Designing an antibody Fv against a thioredoxin-dependent peroxiredoxin

The target is a thioredoxin-dependent peroxiredoxin from Micrococcaceae (residues written without a prefix): MGSLIPAVSLPNQFGEPVSLEGIGAARAFVVFYPFAFSRVCTGELAALERMRPTLEASGVSLHGISVDHKHALRAYATEQGIGFDLLADFWPHGEVARAFGCFDEDHGRALRSTFLLAGGEVVDHFSSGIGEPRSGQDYLDAVARLSP

Starting Fv (heavy chain H: and light chain L:, each numbered sequentially): VH: DVQLQESGPSLVKPSQTLSLTCSVTGDSITSGSWSWIRKFPGNRLEYMGYVGKSGFKFYNPSLKSRISITRDTSKNQYYLDLNSVTTEDTATYYCANLRLEYWGQGTLVTVSA VL: DIVLTQSPATLSVTPGNSVSLSCRASQSTIDYVHWYQQKSHESPRLLIKANSERVSGIPSRFSGSGSGTDFTLSINSVETEDFGMYFCQQRNVLLATFGGGTKLEIK

This is the structural model for those sequences.
Amino acid sequence: MGSLIPAVSLPNQFGEPVSLEGIGAARAFVVFYPFAFSRVCTGELAALERMRPTLEASGVSLHGISVDHKHALRAYATEQGIGFDLLADFWPHGEVARAFGCFDEDHGRALRSTFLLAGGEVVDHFSSGIGEPRSGQDYLDAVARLSP
Amino acid sequence: DVQLQESGPSLVKPSQTLSLTCSVTGDSITSGSWSWIRKFPGNRLEYMGYVGKSGFKFYNPSLKSRISITRDTSKNQYYLDLNSVTTEDTATYYCANLRLEYWGQGTLVTVSA
Amino acid sequence: DIVLTQSPATLSVTPGNSVSLSCRASQSTIDYVHWYQQKSHESPRLLIKANSERVSGIPSRFSGSGSGTDFTLSINSVETEDFGMYFCQQRNVLLATFGGGTKLEIK
């Protein structure tokens, strides 16, 4: 009840509802990205998949969020071998990205912002420019700042 | 019960740094996340930012690089520094928890030559 | 960013009558709206959280409603202790935004 994370669910690439409030009560990265299939996004998500075992060993789950429809996200996850949830912020278009303050109104897409959630609040945040991938070290540094 | 009390100067000259302290009692500062808010003449409220349990800091983009929020766990206090103030920064400043449930009494800071 | 517009700016009421205060968001949002009362020389006091949840200790004459872009604080049978400023507030996960306030005053 005291969560600052929106009480909303988004479908993952399989159509399963994922509660944002629920993942925010635990330890989770929410990784916003503009679009599936773009070269920068694909490189980033592939790198995150390689990091996923390390992050999960630290008790932190991964969740990607873009405005793509769940069917596009399923094809994308299959093609790229992504094992973490890709959440569809498709309709209302970008509603969740907007709630996190990382929706680009001019281009209709999420910015490259990563939020670390714990205990119903944001406990870390970092971003990069639209053409620049986020660094894997930023994820590790954020986890290191998170108390056990 | 958690109580918050603001302290600091009531008058600051333009171009100086406004520095305020919030003293927290009834809870450890590391157990919570703590905000600064201000109310301008004319009753407009502005959220300034917070420092989180992990030391994470968020600042209102409207304040950009002028704002710094820090804490001192040994004193159970957190602080607001607002650089390069102008008369437009005259306001009543409040400390509060992250969820804005518990507020201090507020302290009026006037920016005047 | 979302702008919260409160109306009316001032509401004059005779004690015993009921009133409704409006808060309108510039665009539809999934974020909750919260309501605060601020009396002269006091700090803001949370009345209603999450659109409609009355905070413990707040009299039952206060209620909140609304969704999407339109939110309302209702006060049934206004009492003299209710006069003061009322603010709505919502938050993008990090940034809190306040409405401009409604002053409730005695008619």

Every structure and effect described here is computed, not measured, and rests on how a predictive model rates the interface.

1. H:S33, in the first heavy-chain loop, hydrogen-bonds to the target's E121. Is H:S33->T likely to be harmful to binding? Prediction: Yes, likely very harmful. The mutant can no longer be placed on the target with confidence. Threonine keeps the hydroxyl but adds a methyl group, which suggests that the site has little room for a branched side chain.

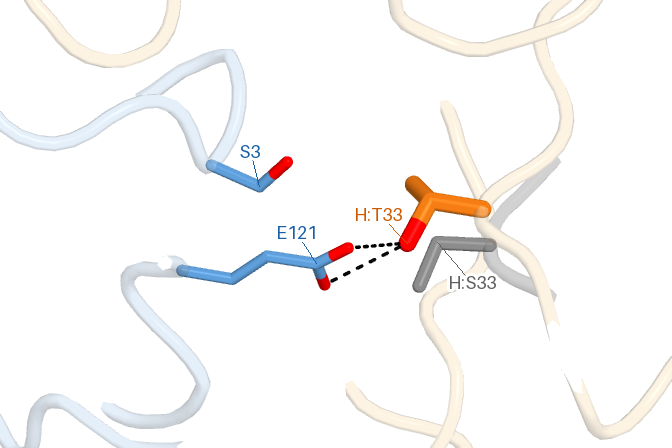
H:S33->T near S3 and E121, with the old side chain in gray, the new one in orange and target residues in blue. The close-ups each come from a single predicted structure, whose polar contacts are dashed; a bond that most other predictions lack is treated as absent in the text.

2. L:I30, in the first light-chain loop, rests against P6, V8, E95, V96 and A99. In the third loop, L:V93 touches P6 and F100 and shares a backbone hydrogen bond with A99, while L:L94 touches V122. Would combining L:I30->L, L:V93->S and L:L94->F hurt the binder's grip? Prediction: Yes, it would weaken binding. L:L30 trades A99 for a backbone bond with A7, L:S93 gives up its packing and bonds to the R98 backbone, and L:F94 adds F115. Elsewhere, L:D31 reaches S3, H:Y50 loses its bond to V122, and H:R99 stops packing against G2. Lost nonpolar contact may outweigh the gains, but no single replacement can be blamed.

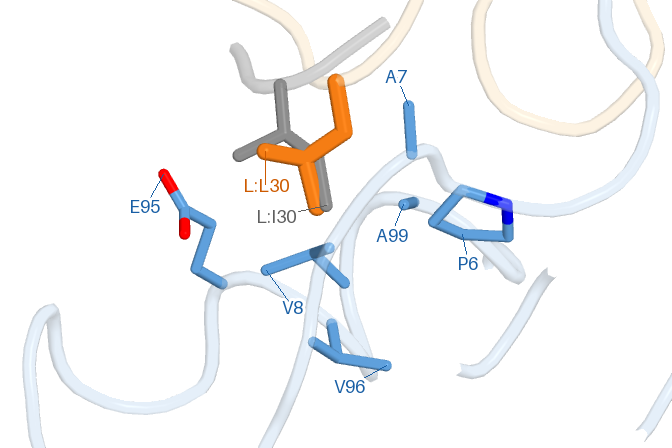
L:I30->L with target residues P6, A7, V8, E95, V96 and A99.

3. The template, meaning the best design so far, is still the starting Fv, with H:S33 bonded to E121. Should we expect H:S33->D to boost binding? Prediction: No, expect a steep decline. No reliable bound arrangement emerges. Aspartate is larger than serine and would set a negative charge beside that of E121, so both crowding and repulsion are plausible.

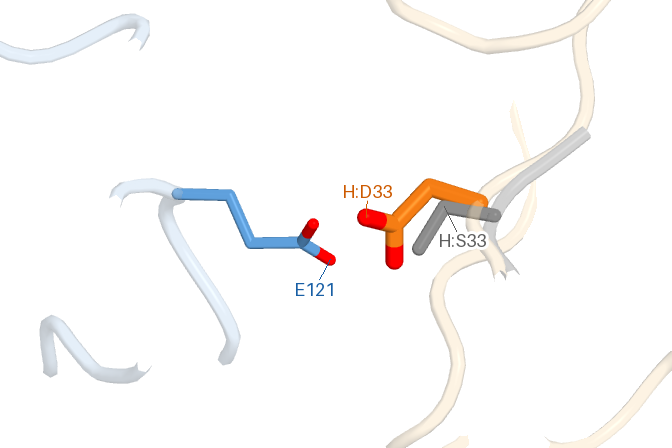
H:S33->D overlaid on the template's pose, beside target E121.

4. H:S33 bonds to E121, H:S54 in the second heavy-chain loop bonds to the V123 backbone, and L:I30 covers the patch around P6 and V96. Does the combination of H:S33->R, H:S54->Q and L:I30->V compromise binding relative to the template? Prediction: Yes, it compromises it severely. The modelled complex is too uncertain for its contacts to be read. Arginine could in principle pair with E121, but it may be too bulky here, and the other replacements may also contribute.

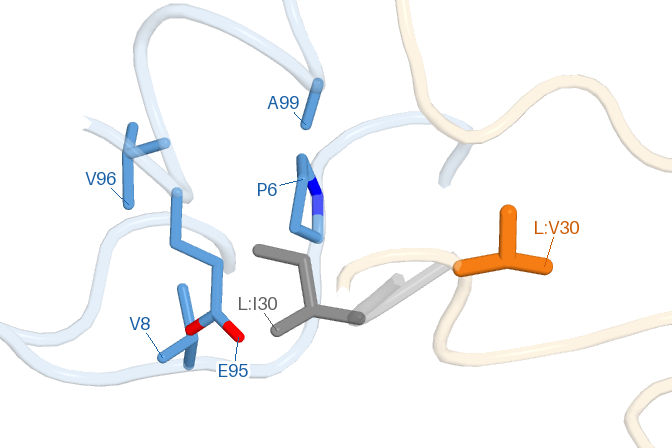
L:I30->V overlaid on the template's pose, with target P6, V8, E95, V96 and A99.

5. H:R99, in the third heavy-chain loop, forms a salt bridge with E121, bonds to the backbones of G2 and G120, and lies against G2 and L4. H:S54 bonds to the V123 backbone, and L:Y32 touches A7. Does making H:S54->H, H:R99->Y and L:Y32->G together favour or disfavour binding? Prediction: It favours binding, and this mutant becomes the template. H:H54 packs against V123 and L146, H:Y99 lies along G2, S3 and L4 while keeping the G2 bond, and L:G32 makes no lasting contact. H:K53 now supplies a salt bridge to E121, L:D31 bonds to the A7 backbone, and L:V93 adds packing with A99. Broader packing with the charge pairing preserved may explain the gain, though the credit cannot be divided.

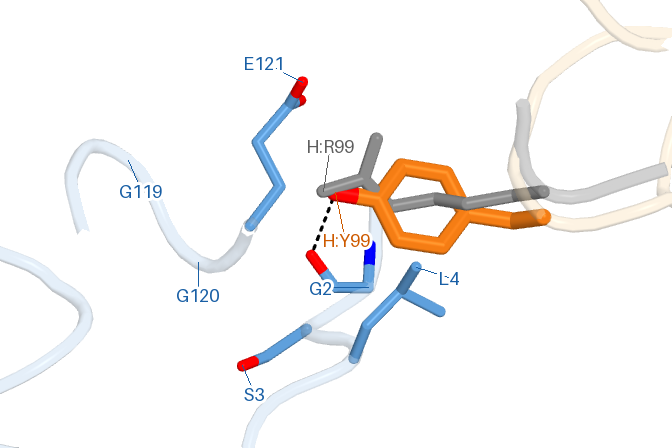
H:R99->Y with target G2, S3, L4, G119, G120 and E121.

6. H:H54 now sits against V123 in a target strand and L146 in a helix. Is H:H54->R likely to be harmful to binding? Prediction: Yes, likely harmful. Arginine leaves V123 and only grazes L146, S147 and P148, and a new contact between H:E101 and M1 does not compensate. A compact ring probably suits this nonpolar spot better than a long, charged chain.

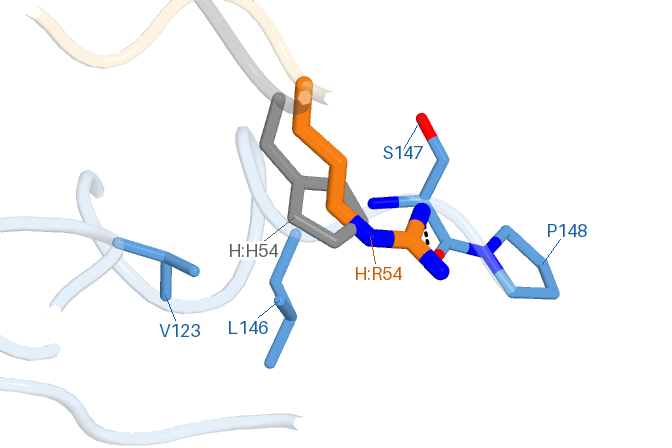
H:H54->R with target V123, L146, S147 and P148.

7. H:Y99 runs along G2, S3 and L4 and bonds to the G2 backbone. Would H:Y99->L hurt the binder's grip? Prediction: No, binding should hold steady. Leucine keeps the packing with G2 and L4 but loses S3 and the hydrogen bond, suggesting that nonpolar contact does much of the work here. With nothing gained, the template keeps tyrosine.

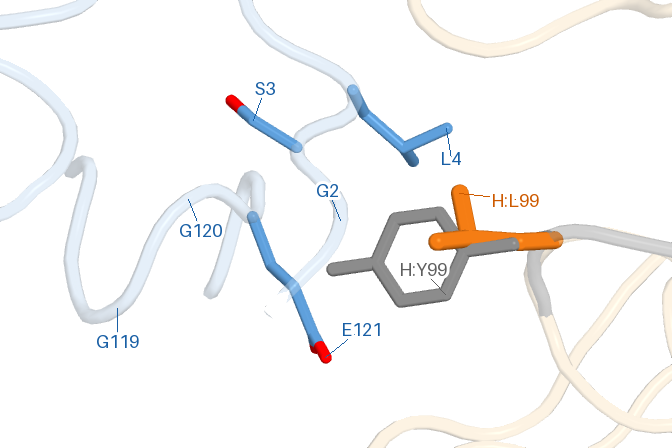
H:Y99->L with target G2, S3, L4, G119, G120 and E121.

8. H:S33 bonds to E121, H:G52 has no consistent target contact, and L:V93 nestles against P6, A99 and F100 with a backbone bond to A99. Should we expect H:S33->Y, H:G52->P and L:V93->T together to boost binding? Prediction: No, expect a large decline. The mutant finds no convincing position on the target. Crowding at H:33 would fit the earlier mutants, but proline could also distort its loop, and threonine brings a hydroxyl into a nonpolar site.

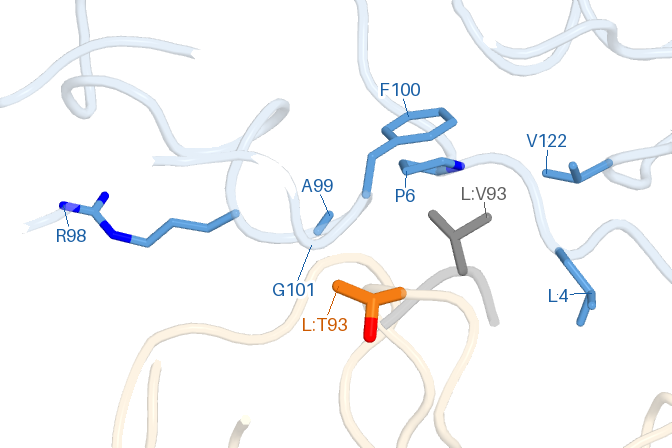
L:V93->T overlaid on the template's pose, with target residues including P6, A99, F100 and V122.

9. L:D31, in the first light-chain loop, touches P6 and bonds to the A7 backbone. Does L:D31->L compromise binding relative to the template? Prediction: No, it is an improvement, and it is carried forward. Leucine gives up the bond and packs against P6 and A99. Its neighbours adjust: L:N92 gains F100, L:V93 shifts its packing from P6 and A99 towards V122, and L:I30 loses V96. A surface of proline and alanine probably accommodates a hydrocarbon more readily than a carboxylate, which is costly to withdraw from water.

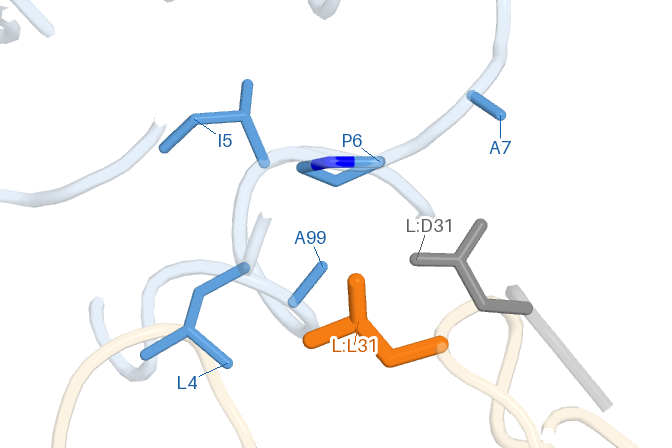
L:D31->L with target L4, I5, P6, A7 and A99.

10. L:N92, in the third light-chain loop, fits against A99, F100 and G101, where a target helix ends. Does L:N92->F favour or disfavour binding? Prediction: It strongly disfavours binding. Phenylalanine contacts R98 and A99 but leaves F100 and G101, while L:V93 slips from V122 back to P6. The ring seems too large for asparagine's niche and may displace the loop.

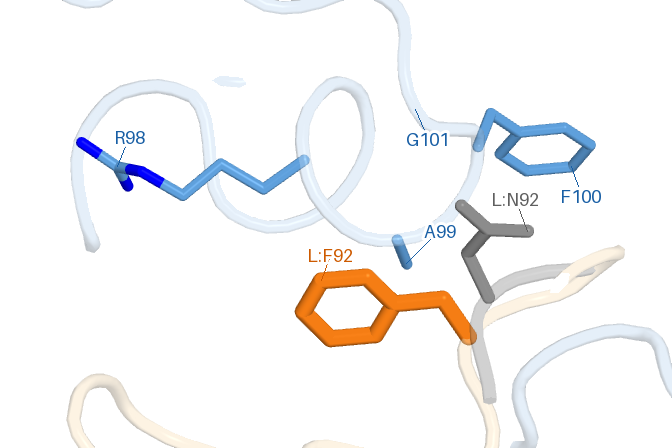
L:N92->F with target R98, A99, F100 and G101.

11. In the second heavy-chain loop, H:Y50 bonds to the V122 backbone and H:F56 spans the strand from V122 to H125. L:L31 covers P6 and A99. Are H:Y50->F, H:F56->N and L:L31->I together likely to be harmful to binding? Prediction: Yes, likely very harmful. H:F50 lacks the hydroxyl and just brushes V122, H:N56 retains only V123, L:I31 has only a glancing contact with L4, and L:N92 loses F100. Thinner packing by both chains is a likely cause, although the replacements are not tested separately.

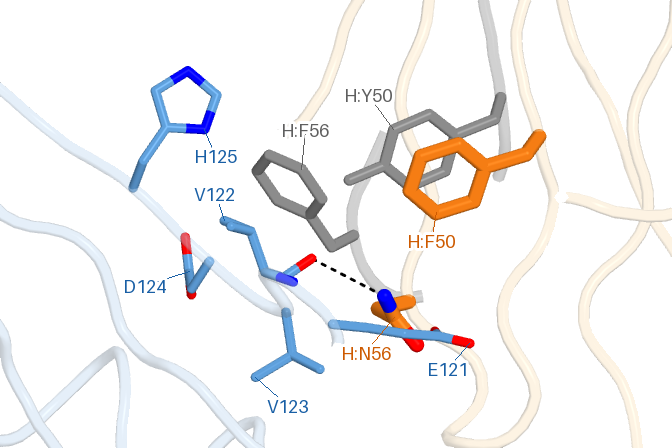
H:F56->N and H:Y50->F with target residues E121 to H125.

12. H:N97, in the third heavy-chain loop, has no stable contact with the target. Would H:N97->W hurt the binder's grip? Prediction: No, binding should stay about the same. Tryptophan reaches M1, but H:Y99 loses its own contact with M1 and L:N92 loses F100. The gain and losses may cancel, and the template keeps asparagine.

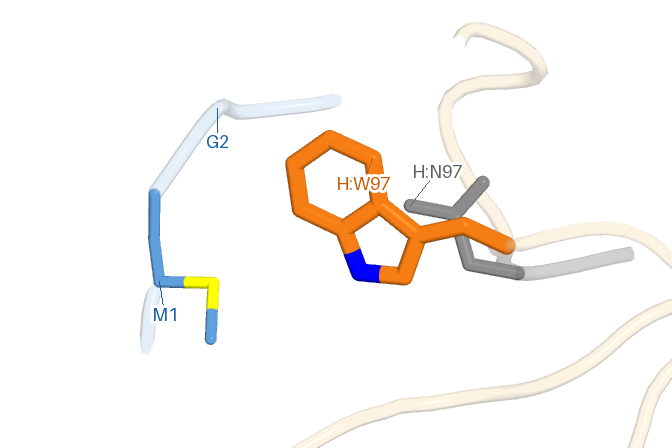
H:N97->W with target M1 and G2.

13. H:H54 touches V123 and L146, and L:I30 touches P6, V8, E95 and A99. L:V93 sits among F100, F115 and V122, with its backbone bonded to A99. Should we expect H:H54->I, L:I30->A and L:V93->W together to boost binding? Prediction: No, expect a sharp decline. There is no trustworthy model of the complex to show why. Tryptophan may overfill valine's site and alanine may leave its patch uncovered, while the effect of H:I54 cannot be separated from either.

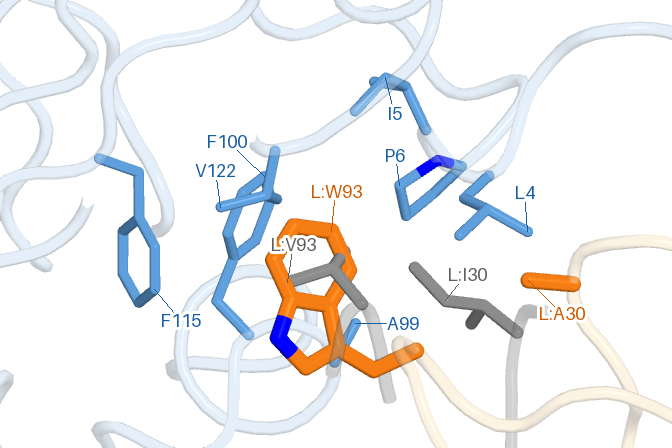
L:V93->W and L:I30->A with target residues including P6, A99, F100, F115 and V122.

14. L:V33, in the first light-chain loop, makes no persistent contact with the target. Does L:V33->T compromise binding relative to the template? Prediction: No, it is an improvement, and it joins the template. Threonine makes no persistent contact either. In the other chain, H:K53 adds packing against E121, H:Y99 gains a hydrogen bond to E121, and H:Y50 loses its bond to V122. The effect is presumably indirect, perhaps through loop positioning, but the contacts do not show how it arises.

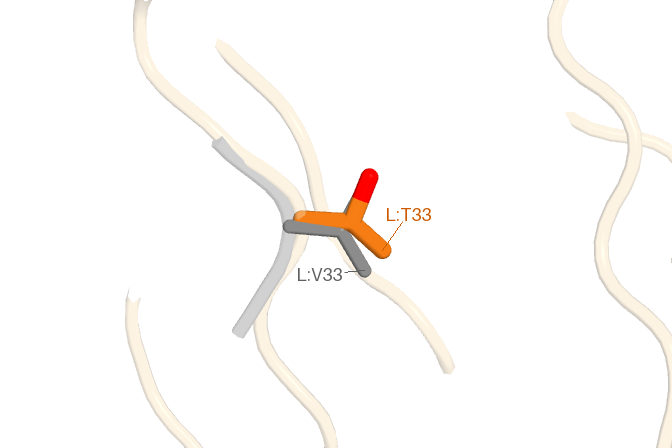
Close-up of L:V33->T, with no target residue near enough to draw.

15. L:L94, in the third light-chain loop, leans on F115 and V122 in the target's strands. Does L:L94->D favour or disfavour binding? Prediction: It heavily disfavours binding, so leucine stays. The mutant has no dependable placement on the target. The likely reason is that aspartate removes hydrophobic packing and presses a charge against nonpolar side chains.

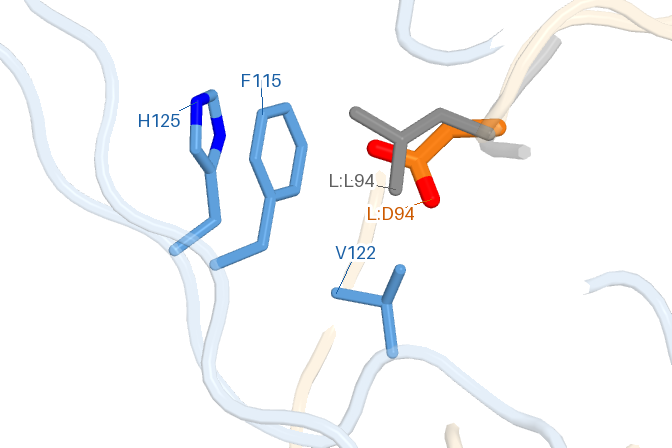
L:L94->D overlaid on the template's pose, with target F115, V122 and H125.

The best design overall is mutant 14, which carries H:S54->H, H:R99->Y, L:D31->L, L:Y32->G and L:V33->T. Its interface is modelled with confidence, and it is predicted to bind far better than the starting Fv.

Final sequence: VH: DVQLQESGPSLVKPSQTLSLTCSVTGDSITSGSWSWIRKFPGNRLEYMGYVGKHGFKFYNPSLKSRISITRDTSKNQYYLDLNSVTTEDTATYYCANLYLEYWGQGTLVTVSA VL: DIVLTQSPATLSVTPGNSVSLSCRASQSTILGTHWYQQKSHESPRLLIKANSERVSGIPSRFSGSGSGTDFTLSINSVETEDFGMYFCQQRNVLLATFGGGTKLEIK

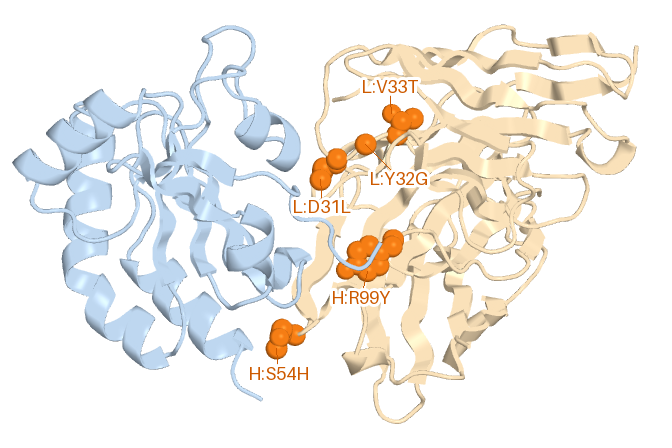
The whole final complex, with the target in pale blue, the binder in pale orange and the side chains that differ from the start as orange spheres.

Against this target, the predictions favour closely fitted nonpolar packing around a polar anchor at E121. That glutamate takes hydrogen bonds from H:S33 and H:Y99 and a salt bridge from H:K53. The target's N-terminal stretch accepts tyrosine or leucine at H:99, with H:L98 and L:R91 also covering L4. Along the strand from V122 to H125, the favoured design uses rings, phenylalanine at H:56 and histidine at H:54, though the evidence for H:56 comes from a combined mutant.

On the light chain, the predictions favour aliphatic side chains: L:I30 and L:L31 over P6 and A99, and L:V93 and L:L94 against F115 and V122. They also favour a compact asparagine at L:92 and, away from direct contact, threonine at L:33. The clearest things to avoid are anything larger than serine at H:33, arginine at H:54, a bulky ring at L:92, and aspartate at L:31 or L:94, where it faces nonpolar surface.